The binder covers a largely basic surface of adenylyl-sulfate kinase, where loops rich in arginine and lysine adjoin a hydrophobic patch formed mainly by a helix and the loop leading into it. The binder is a 91-residue minibinder, and each variant is made from, and compared with, the best design so far, called the baseline. All structures and effects on binding described here are computed, not measured.

Target sequence: MIILLFGPAGAGKTTIAWRLAGKLEGSQVISSDQFRRKIYRRLMREVRRRKGEGRYLIVDGTFYRRRWREELREAVRGEPILEVYIHCSLETCLRRNQERGSPVPERAIHIIWKEFEPPEKPDLRINTDLTTPEAAAQRILESIRFMEGRRWGEWPKGFLRH

Starting binder sequence: MLKELLEELEELLDELEKEFGFEIYEPDDIDPNNPDFLIFLVSPDGEEYVFKSAPSYSGANYVPFRPNDEESAKKAIKALKEILEEAKKKR

In silico complex, binder last:
């Protein structure tokens, strides 16, 4: 299963990604924070290399262009995907970026936030102005469990009954 | 020609980072098929430069650049060469 955490730089995606990984046995995290140059090319290379290796692959990046979200869906075709849009106010994005060990330039925060192409139909929307990293990770975990439980052979028969 | 210009641009960025300690934030690939583009460049003394395909934010040291436009690529290369020459003077 692929879990895409996407949204503006500074929205809290990486913190949520690691909290979620701590709740998911057999998970791996690929974070854009690992890169500074050619970030999406490098992210997509890692995704293609690691898809299907573990039970969960958490992908953390802005994906602020629709075409990058489409490219990810193509690259992981045949695997279940949960798309989680993580956002906050510009003020919060700027503040959290300053608190990072390796900040992104503030003008890049402004540009990405302003030019963010809206998600069409994400599976979850999380406003981190209103939600703690722990609560966000728990909501994502619950959605993962719901998706896994919807597969016919994995539910107790009485549970799925009318 | 366009391919050679984009290669020269990448070499200038690599030199600025590797030899002169510039910090580079590059979310996009330089790809003529995907003209939306952003590179953010910071000198060791804190001077900021933005290379961007579409104007939606302006400020000091903004450089318009479209990877599918030969004239735009030439202007971006010229800007990078000027930045490199200034960095060499400060060495």
């Amino acid at each position: 299963m692929i879990i895409l955490l996407f949204g503006p730089a500074g929205a809290g995606k990486t913190t949520i990604a690691w909290r979620l990984a701590g709740k998911l046995e057999g998970s791996q995290v690929i974070s854009s924070d690992q890169f500074r140059r050619k970030i999406y090319r490098r992210l997509m290379r890692e995704v293609r290399r690691r898809k299907g290796e573990g039970r969960y692959l958490i992908v953390d990046g802005t994906f602020y262009r629709r075409r990058w979200r489409e490219e990810l869906r193509e690259a992981v075709r045949g695997e279940p995907i949960l798309e989680v849009y993580i956002h906050c106010s510009l003020e919060t994005c700027l503040r959290r970026n300053q608190e990072r060990g390796s900040p992104v330039p503030e003008r890049a925060i402004h540009i990405i936030w302003k030019e963010f192409e809206p998600p069409e139909k994400p599976d979850l929307r999380i406003n981190t102005d209103l939600t703690t990293p722990e609560a966000a990770a728990q909501r994502i975990l619950e959605s993962i469990r719901f998706m896994e439980g919807r597969r016919w052979g994995e539910w107790p028969k009485g549970f799925l009954r009318h | 020609m366009l391919k050679e210009l984009l290669e020269e641009l990448e070499e200038l960025l690599d030199e600025l980072e590797k030899e002169f300690g510039f910090e580079i934030y590059e979310p996009d690939d330089i790809d003529p098929n995907n003209p939306d583009f952003l590179i953010f460049l910071v000198s060791p003394d804190g001077e900021e430069y933005v290379f961007k395909s579409a104007p939606s934010y302006s400020g000091a040291n903004y450089v318009p650049f479209r990877p599918n436009d030969e004239e735009s690529a030439k202007k971006a290369i010229k800007a990078l060469k000027e930045i490199l020459e200034e960095a060499k003077k400060k060495r």

Below, target residues are always identified as such, and all other residues belong to the binder.

The first variant, E26K/D29G, alters two loop residues. E26 forms backbone hydrogen bonds with target R36, K38 and I39 and a salt bridge with target R37, while D29 rests against target R41. This variant is predicted to bind far less strongly than the baseline and is set aside. No reliable bound arrangement emerges, so its contacts are unknown. A lysine facing basic residues and a glycine that loosens the loop could each be responsible.

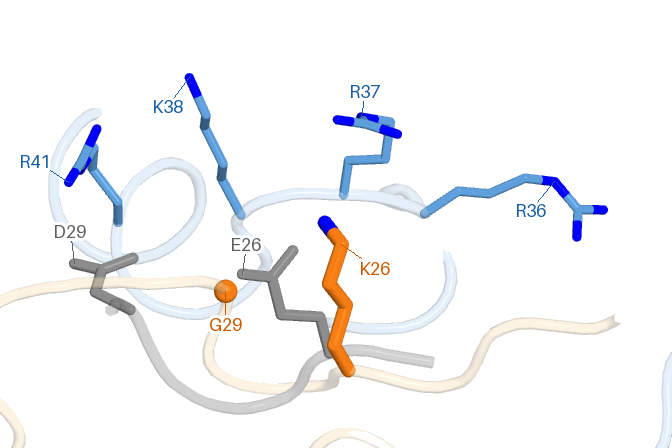
E26K/D29G beside target R36, R37, K38 and R41, with old side chains in gray, new ones in orange and target residues in blue. Here and below, any dashes link polar atoms that lie close in one sampled model; the text goes by what most predictions agree on, which may be fewer bonds.

I24D replaces an isoleucine in the first strand that lies against target R37. In the model, it appears to impair binding severely, and the baseline stands. The aspartate gains a salt bridge with target R37, but E26 loses its packing against target K38. The new charge pair apparently cannot replace a branched hydrophobic side chain, which may support the strand and position the loop after it.

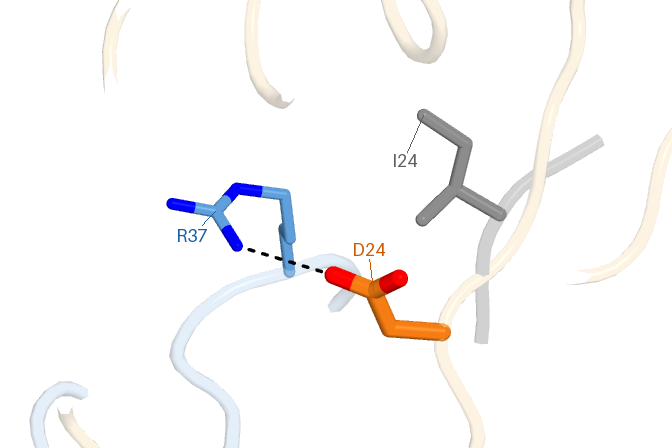
I24D beside target R37.

E10I/K52S changes E10, in the first helix, which forms salt bridges with target R37 and K38, and K52, in the third strand, which touches target I111 and pairs with target E115. Predicted recognition of the target is improved, and this variant becomes the baseline. Neither new residue holds a steady contact. Elsewhere, D28 gains a hydrogen bond to target Y64, D29 one to the backbone of target R41, and D36 a salt bridge with target R67. The acidic loop may therefore sit better, although neither substitution can be credited alone.

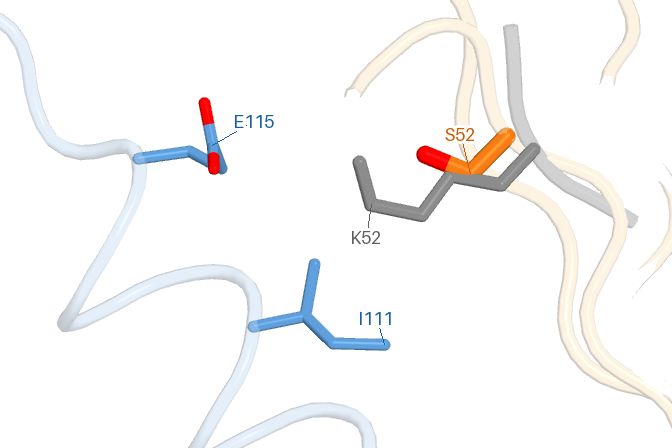
K52S beside target I111 and E115.

A60P affects a loop alanine whose backbone hydrogen-bonds to target R107. Given this substitution, the binder is expected to bind about as well as before, so the baseline keeps alanine. Proline preserves the hydrogen bond, suggesting that the backbone matters more here than the side chain.

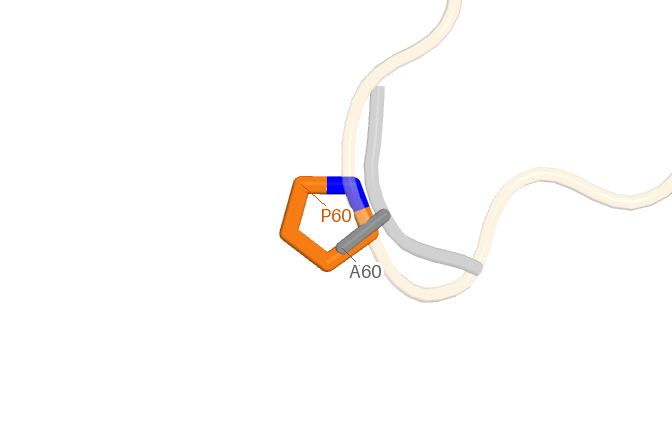
A60P, with no target residue near enough to be drawn.

I24N/F40L combines changes at I24, which contacts target R37, and at F40, which reaches from the second strand to target P105 and R107. The modelled association is far weaker than in the baseline, and neither substitution is kept. N24 still touches target R37 and L40 adds target A108, but E26 and D29 lose their hydrogen bonds to the backbone of target K38 and R41, respectively. As with I24D, a polar residue at position 24 is a plausible cause, though a contribution from leucine cannot be excluded.

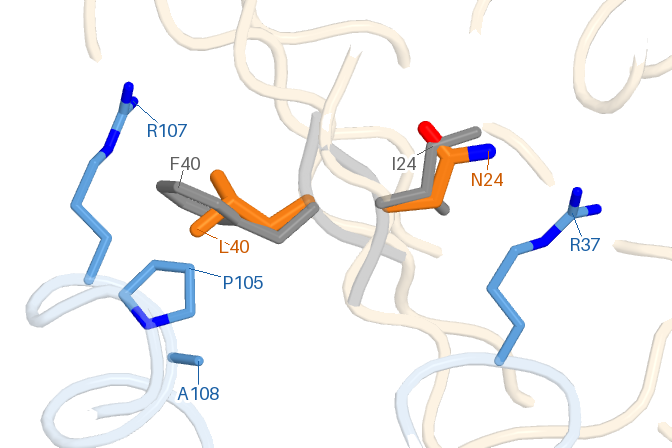
I24N/F40L beside target R37, P105, R107 and A108.

F40V changes only the phenylalanine that lies against target P105 and R107. When it is introduced, predicted binding is improved, and the baseline now carries E10I/F40V/K52S. Valine contacts target P105 and A108, while L38 also reaches target A108 and E48 meets target R107. A compact, β-branched residue suits a strand and probably lets the sheet settle closer to the target helix.

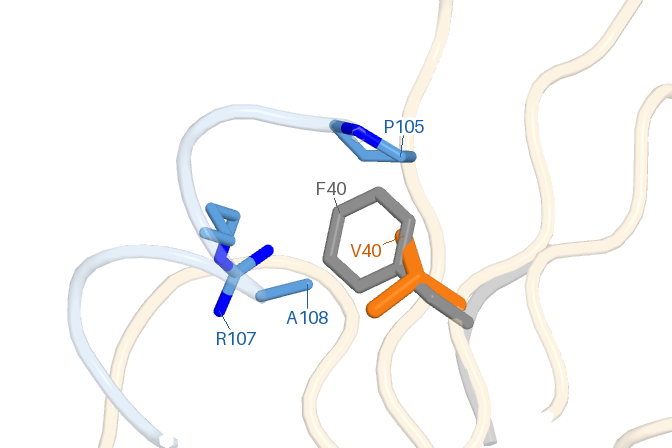
F40V beside target P105, R107 and A108.

E17R reverses the charge of a first-helix glutamate that leans on target R37 and forms a salt bridge with it. The variant is computed to bind less strongly than the baseline and is not retained. R17 puts a positive charge close to target R37, and D28 shifts its polar contacts from target Y64 and R65 to target R67 and W68. Loss of the E17 salt bridge, perhaps compounded by repulsion, is the likely cause.

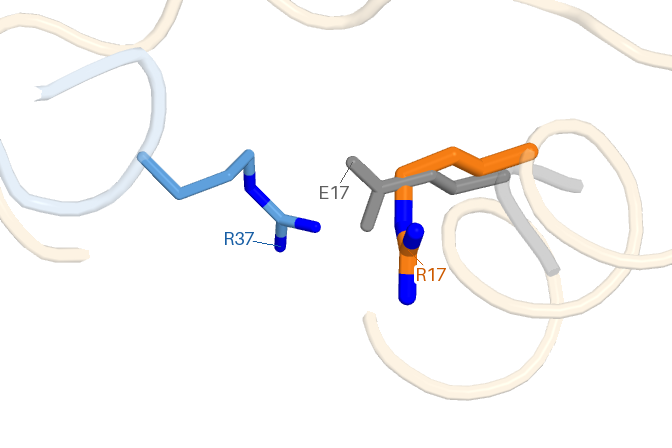
E17R beside target R37.

D28I/D29F makes two loop aspartates hydrophobic. In the baseline, D28 hydrogen-bonds to target Y64, pairs with target R65 and touches target W68, while D29 engages both the backbone and the charge of target R41. As modelled, the pair appears to impair binding greatly, and both aspartates stay. I28 still touches target W68, and F29 lies against target K38 and R41, but neither makes a polar contact. Packing alone seems inadequate on this basic part of the surface.

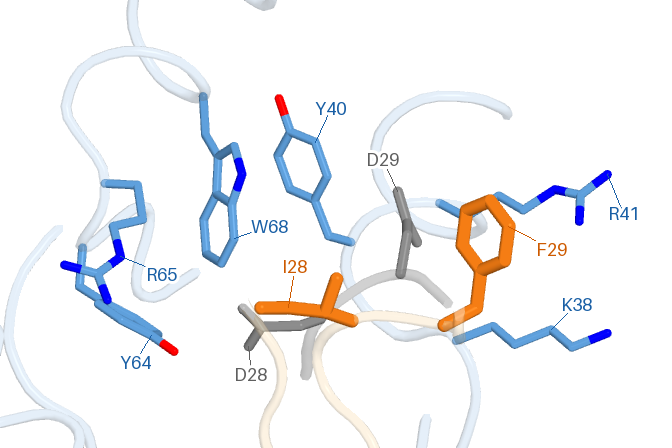
D28I/D29F among target K38, Y40, R41, Y64, R65 and W68.

E17S puts a small neutral residue in place of the helix glutamate paired with target R37. Predicted recognition is poorer than in the baseline, which is retained. Serine makes no lasting contact, and E26, D28 and D29 each lose a hydrogen bond to the target. Since serine and arginine both fall short, repulsion alone is an insufficient explanation, and the acidic side chain itself probably contributes.

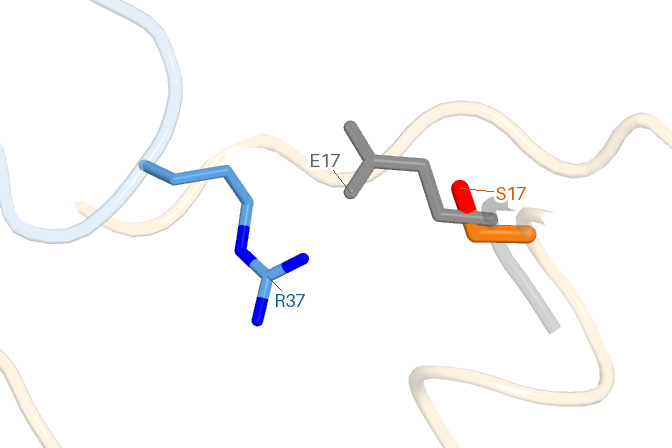
E17S with target R37.

V50M lengthens a third-strand residue that touches target R107. With this substitution the binder is expected to bind worse, so valine is kept. Methionine additionally reaches target I111, but E17 no longer lies against target R37, and D28 trades its bonds with target Y64 and R65 for bonds with target R67 and W68. The extra bulk may shift the binder enough to disturb distant contacts.

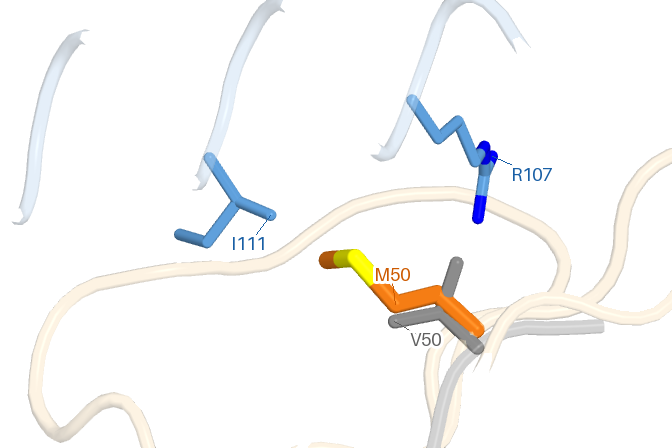
V50M beside target R107 and I111.

E26R/D36P alters E26, which runs along target residues 36 to 39, and the loop residue D36, which pairs with target R65 but sits near the like charge of target E117. The computed interaction is far weaker than in the baseline, and the variant is dropped. R26 brings its charge close to target R37 and keeps backbone pairing only with target K38. P36 exchanges the salt bridge to target R65 for a backbone hydrogen bond. The result echoes E26K/D29G and points to charge reversal at position 26, although neither variant isolates it.

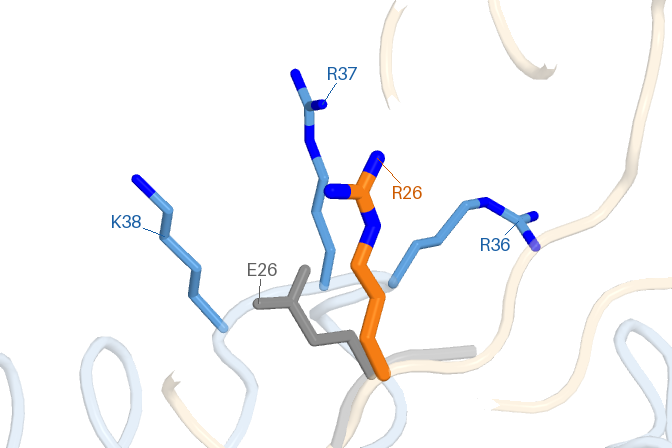
E26R beside target R36, R37 and K38.

Y57F removes the hydroxyl from a loop tyrosine that hydrogen-bonds to target R107 and rests on target R107 and I111. Its introduction leaves predicted binding essentially unchanged, and the baseline keeps tyrosine. The phenylalanine ring contacts target H110 and I111. The hydrogen bond thus seems dispensable, or else is offset by the new packing.

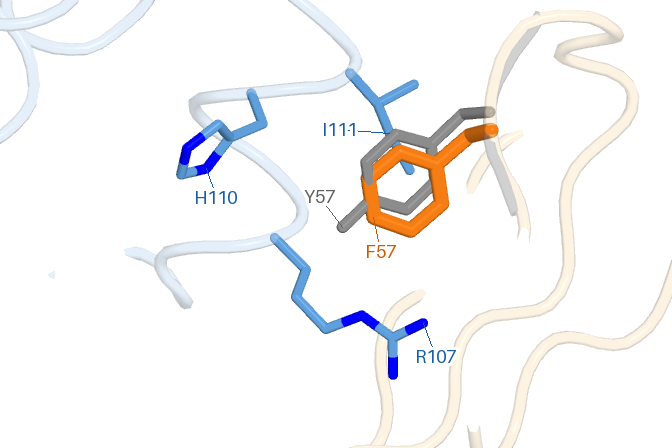
Y57F beside target R107, H110 and I111.

Y25I replaces a first-strand tyrosine nestled among target I39, V104, P105, A108 and I112. The variant is predicted to bind far less strongly than the baseline and is discarded. It cannot be placed on the target with confidence. Isoleucine is hydrophobic too, but it probably lacks the reach and broad face needed to fill this pocket, which joins two separate stretches of the target chain.

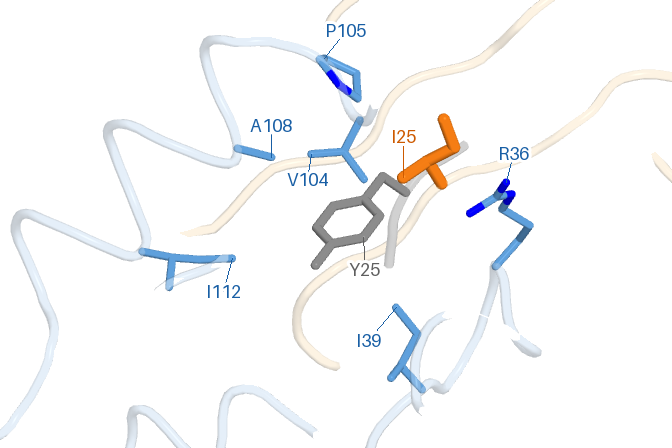
Y25I among target R36, I39, V104, P105, A108 and I112.

E26H/D29S removes the acids that form salt bridges with target R37 and R41, respectively. In the model, this appears to impair binding sharply, and the baseline is unchanged. H26 preserves the backbone pairing with target R36, K38 and I39 but loses the glutamate's other contacts, and S29 only grazes target R41. D28 also loses its salt bridge with target R65. Backbone pairing alone seems insufficient, and at least one of the two acidic side chains is probably needed.

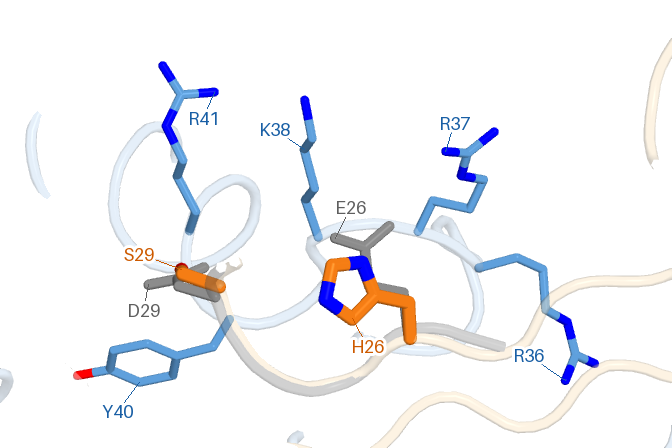
E26H/D29S beside target R36, R37, K38, Y40 and R41.

L13M changes a first-helix leucine in marginal contact with target R37. Modelled recognition is poorer than in the baseline, so leucine remains. Methionine has no steady contact, and E17, D28 and D29 lose interactions with target R37, R65 and R41, respectively. The contacts of position 13 itself do not explain the result, which may reflect altered packing within the binder.

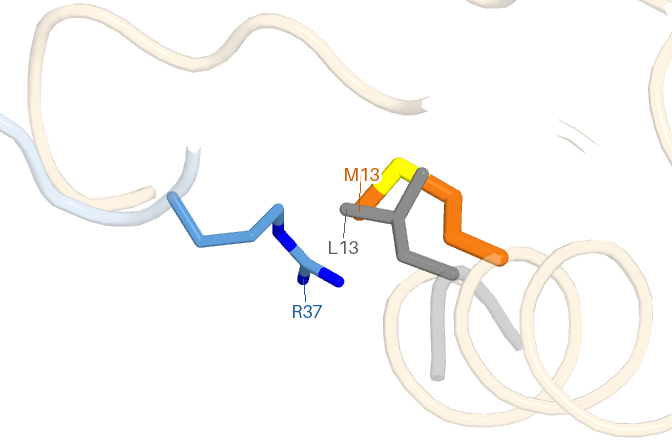
L13M with target R37.

F37A removes the ring from a loop residue that just brushes target R65. With alanine here, the binder is expected to bind much as before, and the substitution is not carried forward. A37 makes the same slight contact, while D28 gains packing against target Y64 and E26 loses a hydrogen bond to the backbone of target K38. The ring appears to add little to the interface.

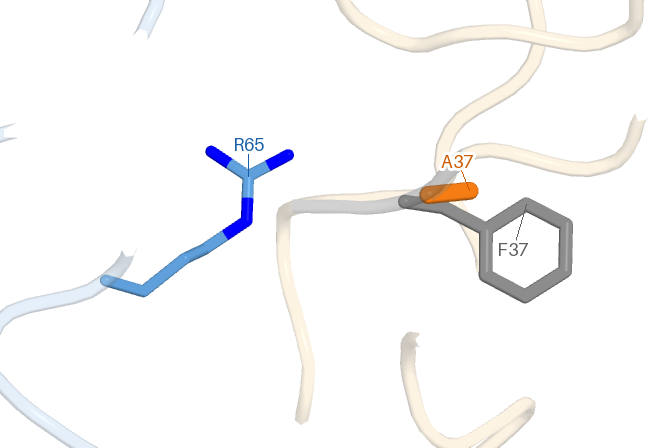
F37A beside target R65.

L38M/A54N changes L38, which projects from the second strand onto target A108, I111 and I112, and the loop residue A54, which touches target E115. The predicted association is far weaker than in the baseline, and the pair is not adopted. M38 keeps the same partners and N54 adds a hydrogen bond to target E115, yet E17, D28 and D29 lose contacts with target R37, R65 and R41. One or both longer side chains may displace the binder, but the local contacts do not account for so large an effect.

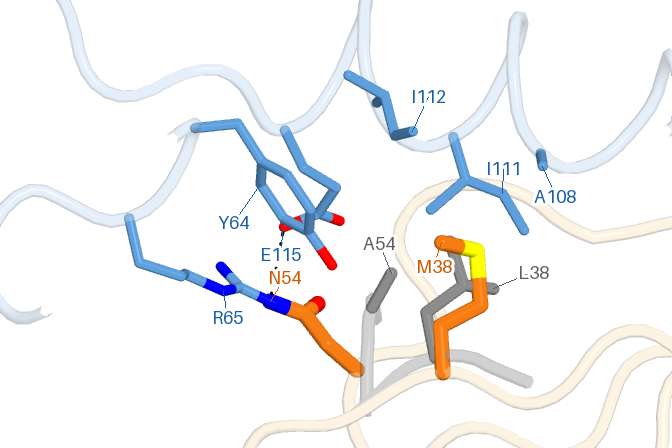
L38M/A54N among target Y64, R65, A108, I111, I112 and E115.

The best design overall is E10I/F40V/K52S, which has a confidently modelled interface and is predicted to bind far better than the starting binder.

Final binder sequence: MLKELLEELIELLDELEKEFGFEIYEPDDIDPNNPDFLIVLVSPDGEEYVFSSAPSYSGANYVPFRPNDEESAKKAIKALKEILEEAKKKR

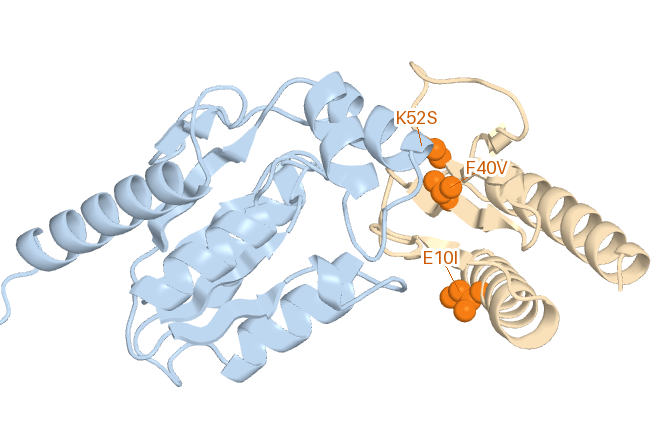
The final complex, with the target in pale blue, the binder in pale orange and the side chains that differ from the start as orange spheres.

Taken together, the predictions favor a binder that meets the basic residues of this target with acids and its hydrophobic patch with closely fitted side chains. E17 and E26, accompanied by D14, engage target R37, while D28 and D29 pair with target R65 and R41, and the backbone of E26 and P27 hydrogen-bonds along target residues 36 to 40. Next to this loop, the preferred residues are a hydrophobic isoleucine at position 24 and an aromatic tyrosine at position 25, in the pocket around target I39 and A108. Facing the target helix, compact valines are favored at positions 40 and 50, alongside L38 and A54, and leucine is preferred to methionine at position 13. Positions 37, 57 and 60 tolerate the substitutions tried, and the salt bridges at positions 10 and 52 can be given up together.

The predictions argue against neutralizing or reversing the acids at position 17 and in the loop spanning positions 26 to 29, making position 24 polar, removing the ring at position 25, or adding bulk to the sheet where it faces the target helix. An extra local contact is seldom favored when the acidic loop loses its own contacts in exchange.